# Nanobody design against a bacterial DUF305 domain-containing protein

Target sequence: MRTSSLLVTLALGITILRTASPSNPEPTPDIALDQAMAAMHSAMAKIRCSGNPDADFARMMIPYHQGAIDMAKVELHFGKDLRLRRLAQEIIVTQQSEIQVMRAALEAYDLSSADPKRNNWCTP

Starting nanobody: QVQLQESGGGLVQAGGSLRLSCAKSGRTLRTRFMGWFRQAPGKEREFVAAIDGSTGATNYADSVKGRFTILRDKGMNTAYLQMNSLEPEDTAVYYCAALLYPPNDVFGEVFWGQGTQVTVSS

A model of the two together, with the target as the first chain:
């Protein structure tokens, strides 16, 4: 009886459930790299400089590292050069650990000391 | 849910050998790579070794090359780290990591084990 309900859905100009579907097409390599870069730039654009150079470094470098990690994942999905695939593996795991170091360092800073009214963004 | 479980750690004298295992369990995801990191007291976590799930190629940190060997079972559900000629500087918690992905996901996610202690006495 439940399978009959699904057939009716297919016949009637489908209302698609939002559940994860394995039918979504895989992006091409250039699109996947663009997605990684866009996510990185979007995250960096939201960052305001606090005036503390250690905190500002960590806040900017975390999304930058994530962008590099995502690009390395693209290499491992599409790439065939063994040297670059080895480097990509190292980038992913090493830079993820570096993100954890930077996050731990940021926990030591008082976010209330940052001036949210200052008009000095960390990005150009 | 996916879980990674390390085993095989312990106390060994310098010059000795240990074999670590990392078993993936739970939901079946494809393995992009599996590898090992270690963290010694007061130090940052460092890369040790990895094996590529697509090509079978291995890579190693310079500090362990020639002494450690990473191995896998068929299907990449278990990775092993054979550690020979152990030195006191190899003392650390050893963590397994895997990059796993569902169909049509170019990126995937990294999963970590809880770690296993390796202690090399002088």

The site is mostly helical. Target K73, V74, L76, H77 and F78 precede a short loop carrying K80, followed by L82, the basic pair R85 and R86, and a stretch from Q89 to S97.

Nothing here is measured in a lab: both structures and outcomes are computed. Each step mutates the incumbent, the best design so far. Numbering is sequential along each chain rather than by an antibody scheme, and residues are the binder's unless assigned to the target.

## CDR loop contacts

Step 1 is R32S+L99F. In CDR1, R32 lies against target L76 and H77 and hydrogen-bonds to the histidine, while L99 in CDR3 touches target K73. With both mutations in place, the nanobody is predicted to bind worse. No reliable pose emerges, so neither mutation can be singled out.

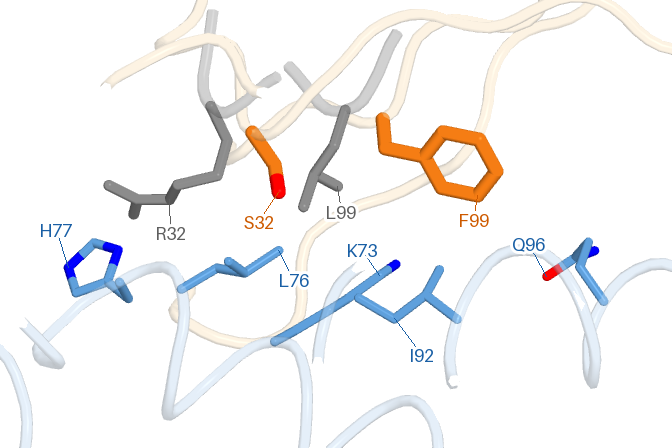
R32S and L99F near target K73, L76 and H77, with old side chains gray, new ones orange and target residues blue. Throughout, dashed lines are the polar contacts of just the one model drawn; the text counts only contacts that most of the models share.

Step 2 is T55I+N104S. T55 rests on target L82 and R85, and N104 grazes target S23, N24 and E26. With the pair applied, predicted binding is reduced. The variant cannot be placed with confidence, leaving the cause open.

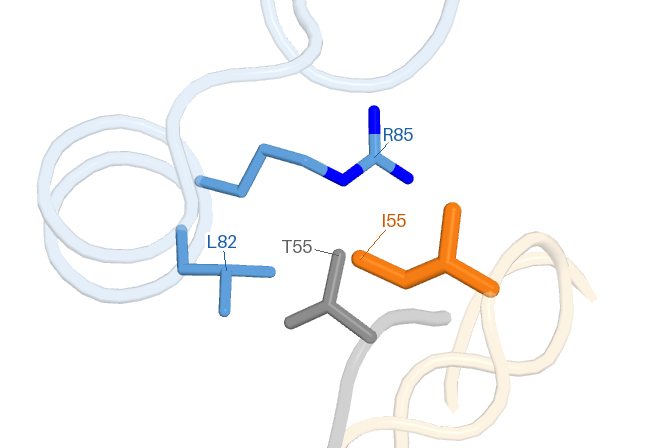
T55I beside target L82 and R85.

Step 3, N104L+G108A, changes the same peripheral asparagine and a glycine whose backbone hydrogen-bonds to target K73. The computed call is that binding is sharply down. There is no dependable pose, but an added methyl group might disturb a backbone shape that glycine allows.

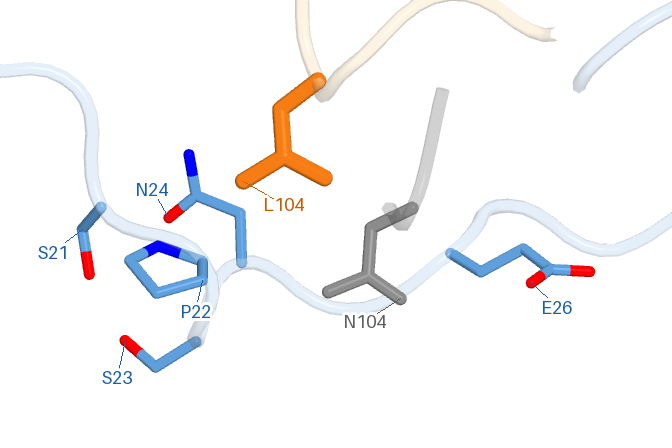
N104L laid onto the incumbent's pose, near target S23, N24 and E26.

Step 4 is L99D+F107I. L99 meets target K73, and F107 covers target A32, D70, K73 and V74. As far as modelled binding goes, the pair is strongly detrimental. The new contacts are uncertain, though burying a charge or losing the broad aromatic ring could each be costly.

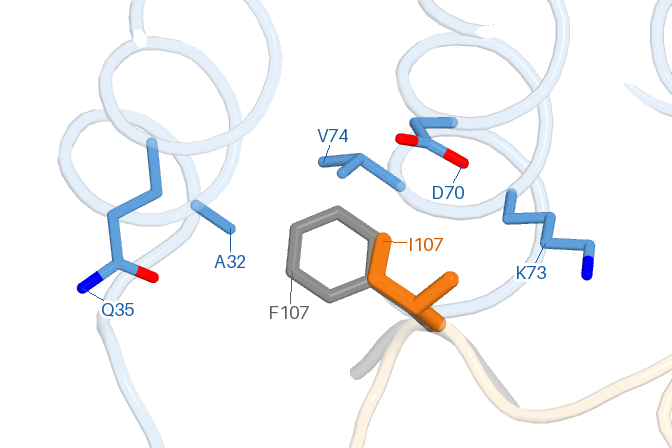
F107I among target A32, D70, K73 and V74.

Step 5, R32Y+P103A, replaces the arginine on target L76 and H77 and a proline with no stable target contact. This variant is expected to bind worse, so the starting design remains the incumbent. Y32 keeps the packing without the hydrogen bond. Elsewhere, Y101 reaches target H77 and F107 reaches target A36, but T55, N59 and V106 lose contacts with target R85, Q89 and V74, respectively. The losses may outweigh the gains.

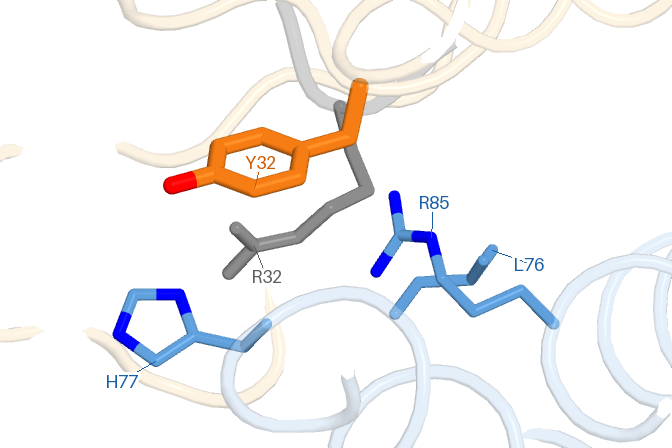
R32Y beside target L76, H77 and R85.

## CDR2 and the basic patch

Step 6 is S54Q+T55Y+V110L. S54 hydrogen-bonds to target R85, T55 touches target L82 and R85, and V110 touches target Q96. With all three applied, predicted binding is enhanced, and this becomes the incumbent.

Y55 keeps the threonine's partners and adds target K80, L110 spans target I92, V93 and Q96, and A57 settles on target L82. Q54 only brushes the surface, F33 leaves target I92, and N59 loses its hydrogen bond to target Q89. The larger side chains at 55 and 110 probably compensate by covering more nonpolar surface, including the carbon stems of lysine and arginine, though neither is tested alone.

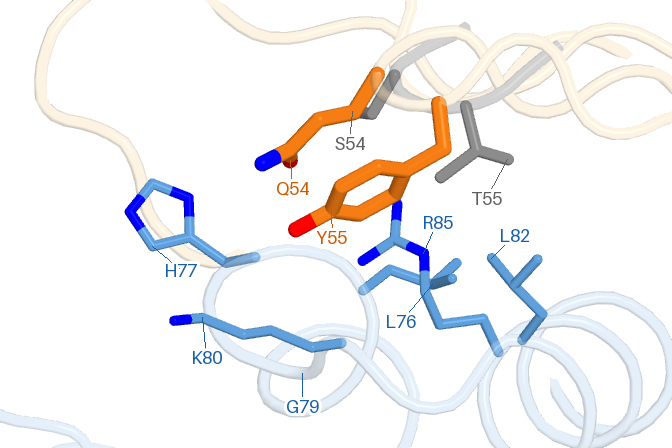
T55Y and S54Q near target L76, K80, L82 and R85.

Step 7, Y55W+G108W, replaces the tyrosine on target K80, L82 and R85 and the glycine bonded to target K73. The prediction puts binding far down, with no trustworthy pose. As in step 3, position 108 may lack room for a side chain, although the bulkier ring at 55 could also matter.

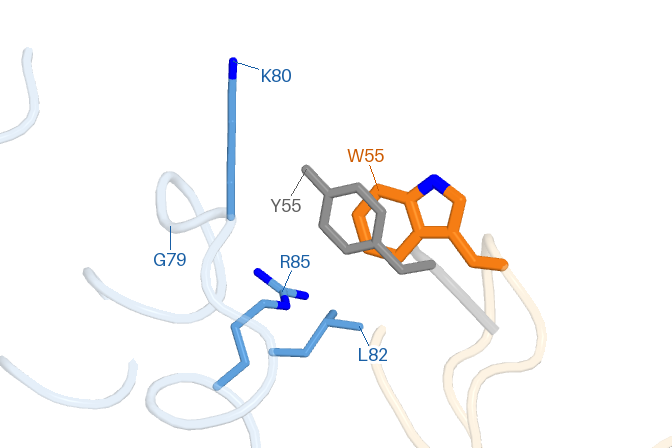
Y55W laid onto the incumbent's pose, beside target K80, L82 and R85.

Step 8, R32Y+Y55T, changes the arginine on target L76 and H77 and takes the ring off target K80, L82 and R85. For predicted binding, this is detrimental. Y32 preserves the arginine's contacts, hydrogen bond included, but T55 falls short of target K80 and A57 leaves target L82, among other shifts. Thinner coverage of this patch is a plausible cause.

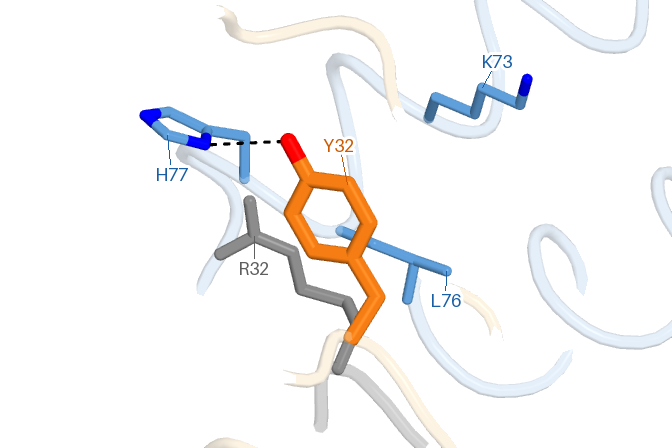
R32Y near target K73, L76 and H77.

Step 9 is N59D+P102D. N59 leans on target R86, while P102 has no lasting partner on the target. With these in place, the nanobody is predicted to bind better, and both are carried forward. D59 adds a salt bridge to target R86, and D102 makes no consistent contact. D52 picks up a hydrogen bond to target Q89 as W112 loses one to target Q96. Pairing charges with little change in size is the likeliest explanation, though D102 could act indirectly.

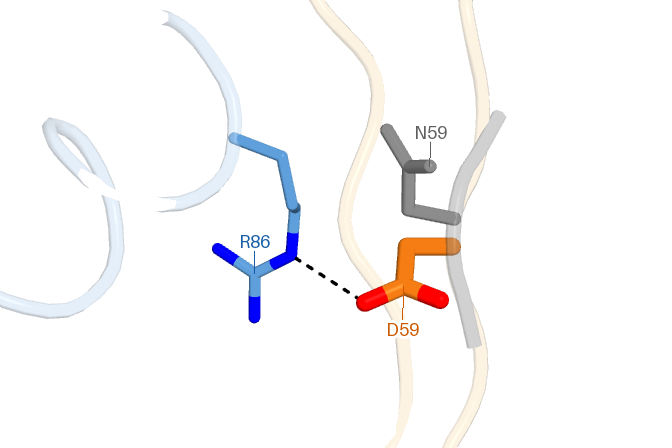
N59D beside target R86.

## CDR1 and CDR3 on the helices

Step 10 is R32N+V106I. R32 contacts target L76 and H77, and V106 sits among target P27, V74, H77 and F78. With the pair applied, predicted binding is roughly maintained, and the incumbent stays. N32 touches only target L76, and I106 meets target E26 and H77. L99 also leaves target K73, and F107 leaves target D70. This suggests that the hydrogen bond from position 32 is dispensable here.

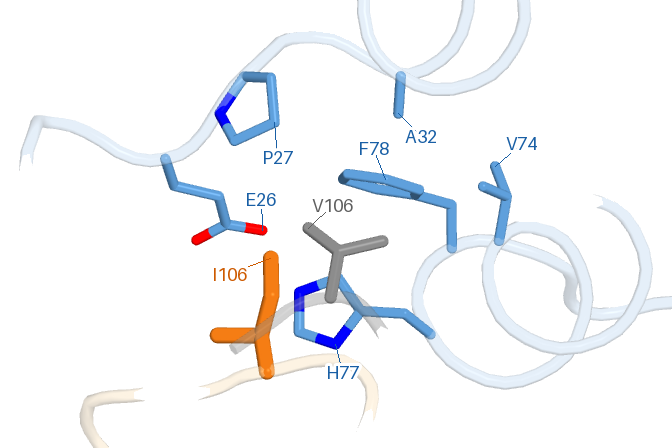
V106I among target E26, P27, V74, H77 and F78.

Step 11 is F33I+L110V. F33 lies across target L76, Q89 and V93, and L110 across target I92, V93 and Q96. The call is a steep drop in computed binding. I33 retains only target Q89, and V110 hardly reaches target I92 and Q96. Despite a few new contacts elsewhere, shrinking both side chains probably leaves the hydrophobic patch around target V93 poorly filled.

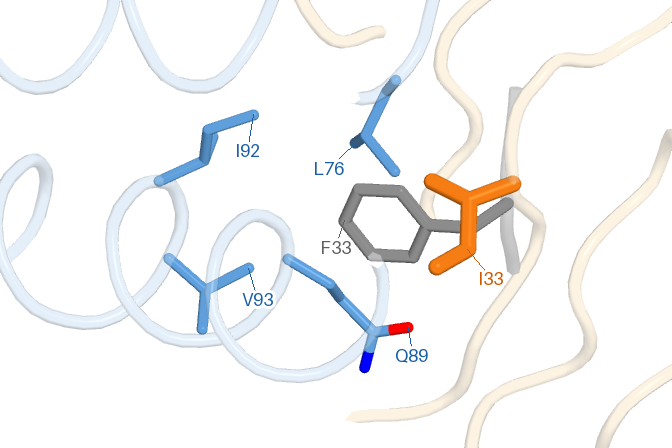
F33I facing target L76, Q89, I92 and V93.

Step 12 is F33Y+Q54Y+E109A. F33 covers target L76, Q89 and V93, Q54 skims target L76, H77 and R85, and E109 just reaches target K73. In terms of expected binding, the trio is very detrimental. No pose is secure enough to show why, but a hydroxyl at 33 may suit its largely nonpolar surroundings poorly.

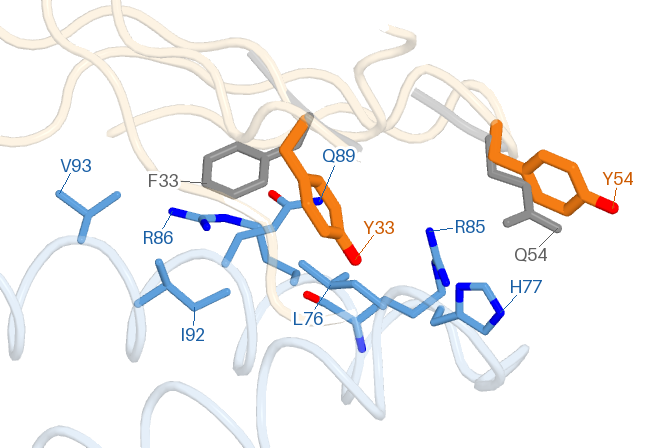
F33Y and Q54Y laid onto the incumbent's pose, near target L76, R85, Q89 and V93.

Step 13 is F107P+L110F. F107 rests on target D70, K73 and V74, and L110 on target I92, V93 and Q96. The resulting nanobody is predicted to bind far worse and has no well-defined placement. Proline removes the aromatic surface and may bend CDR3, while phenylalanine could crowd position 110.

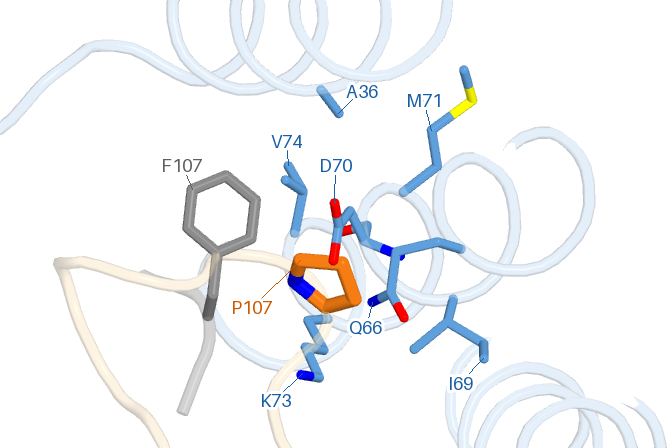
F107P laid onto the incumbent's pose, near target D70, K73 and V74.

Step 14 is D59S+V106T+F107I. D59 pairs with target R86, while V106 and F107 cover the surface around target V74. With these applied, modelled binding is greatly reduced, and the pose is unresolved. Losing the charge and the nonpolar coverage could both contribute. F107I again has companions, so its own share is unknown.

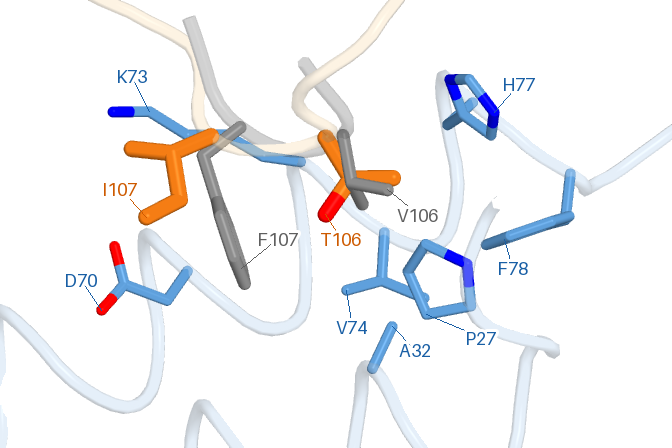
F107I and V106T near target K73, V74, H77 and F78.

Step 15 applies R32Y+P103A to the present incumbent. R32 still contacts target L76 and H77, and P103 still has no regular partner. The computed call is that binding is up, making this the incumbent.

Y32 keeps both the packing and the hydrogen bond to target H77. F107 extends to target H77 and F78, while V106 withdraws from target P27, V74 and H77. Removing the proline may let CDR3 resettle. The same pair fares worse in step 5, so its effect appears to depend on the mutations acquired since.

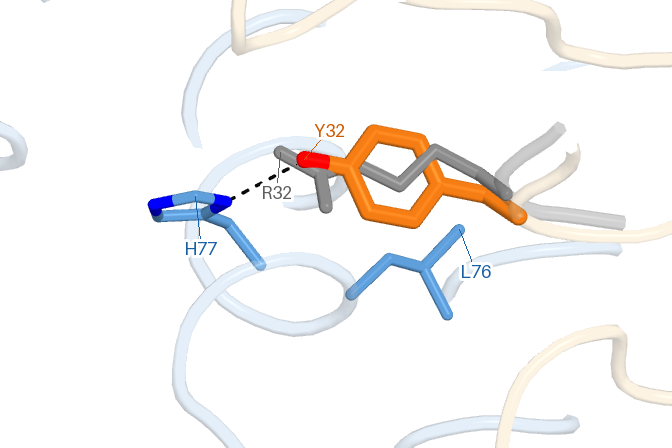
R32Y beside target L76 and H77.

Step 16 is Y32F+Y55D. Y32 touches target L76 and hydrogen-bonds to target H77, and Y55 covers target K80, L82 and R85. As far as predicted binding goes, the pair is strongly detrimental, and no credible pose results. Since step 10 tolerates losing that hydrogen bond, removing the ring at 55 is the stronger suspect, in keeping with step 8.

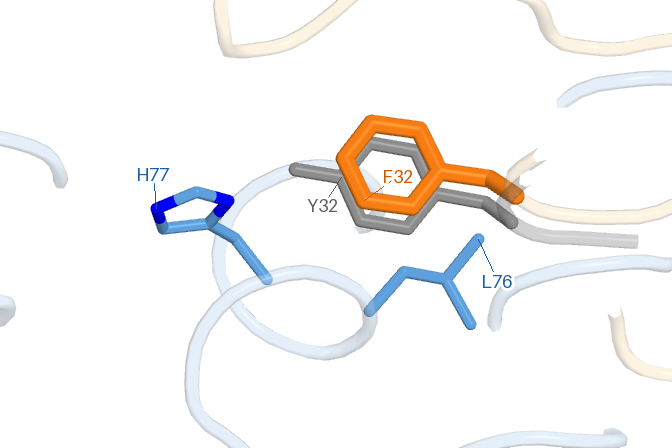
Y32F beside target L76 and H77.

## The whole interface

The best design comes from step 15 and carries R32Y+S54Q+T55Y+N59D+P102D+P103A+V110L. It is predicted to bind far better than the start, with a confidently modelled interface.

Final nanobody: QVQLQESGGGLVQAGGSLRLSCAKSGRTLRTYFMGWFRQAPGKEREFVAAIDGQYGATDYADSVKGRFTILRDKGMNTAYLQMNSLEPEDTAVYYCAALLYDANDVFGELFWGQGTQVTVSS

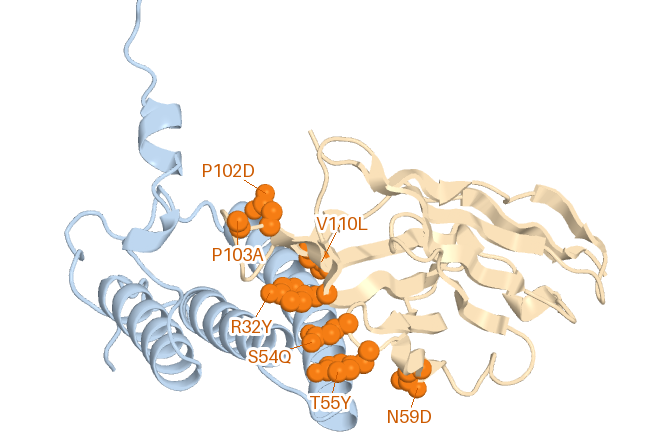
The final complex, with the target pale blue, the binder pale orange and side chains that differ from the start as orange spheres.

The predictions favor acidic side chains opposite the target's arginines, with D52 at target R85 and D59 at target R86. They favor rings on the neighboring surfaces: Y55 over target K80, L82 and R85, F33 across target L76, Q89 and V93, and F107 around target V74. Position 110 appears to suit a leucine-sized aliphatic group reaching target V93 and Q96, while L99 and the G108 backbone hold target K73. Position 32 is more permissive, and tyrosine there is favored only alongside P103A in the later background.

The predictions argue against shrinking 33 and 110 together, removing the rings at 55 or 107, replacing L99, or giving 108 a side chain. Every step combines mutations, so these single-position preferences remain inferences.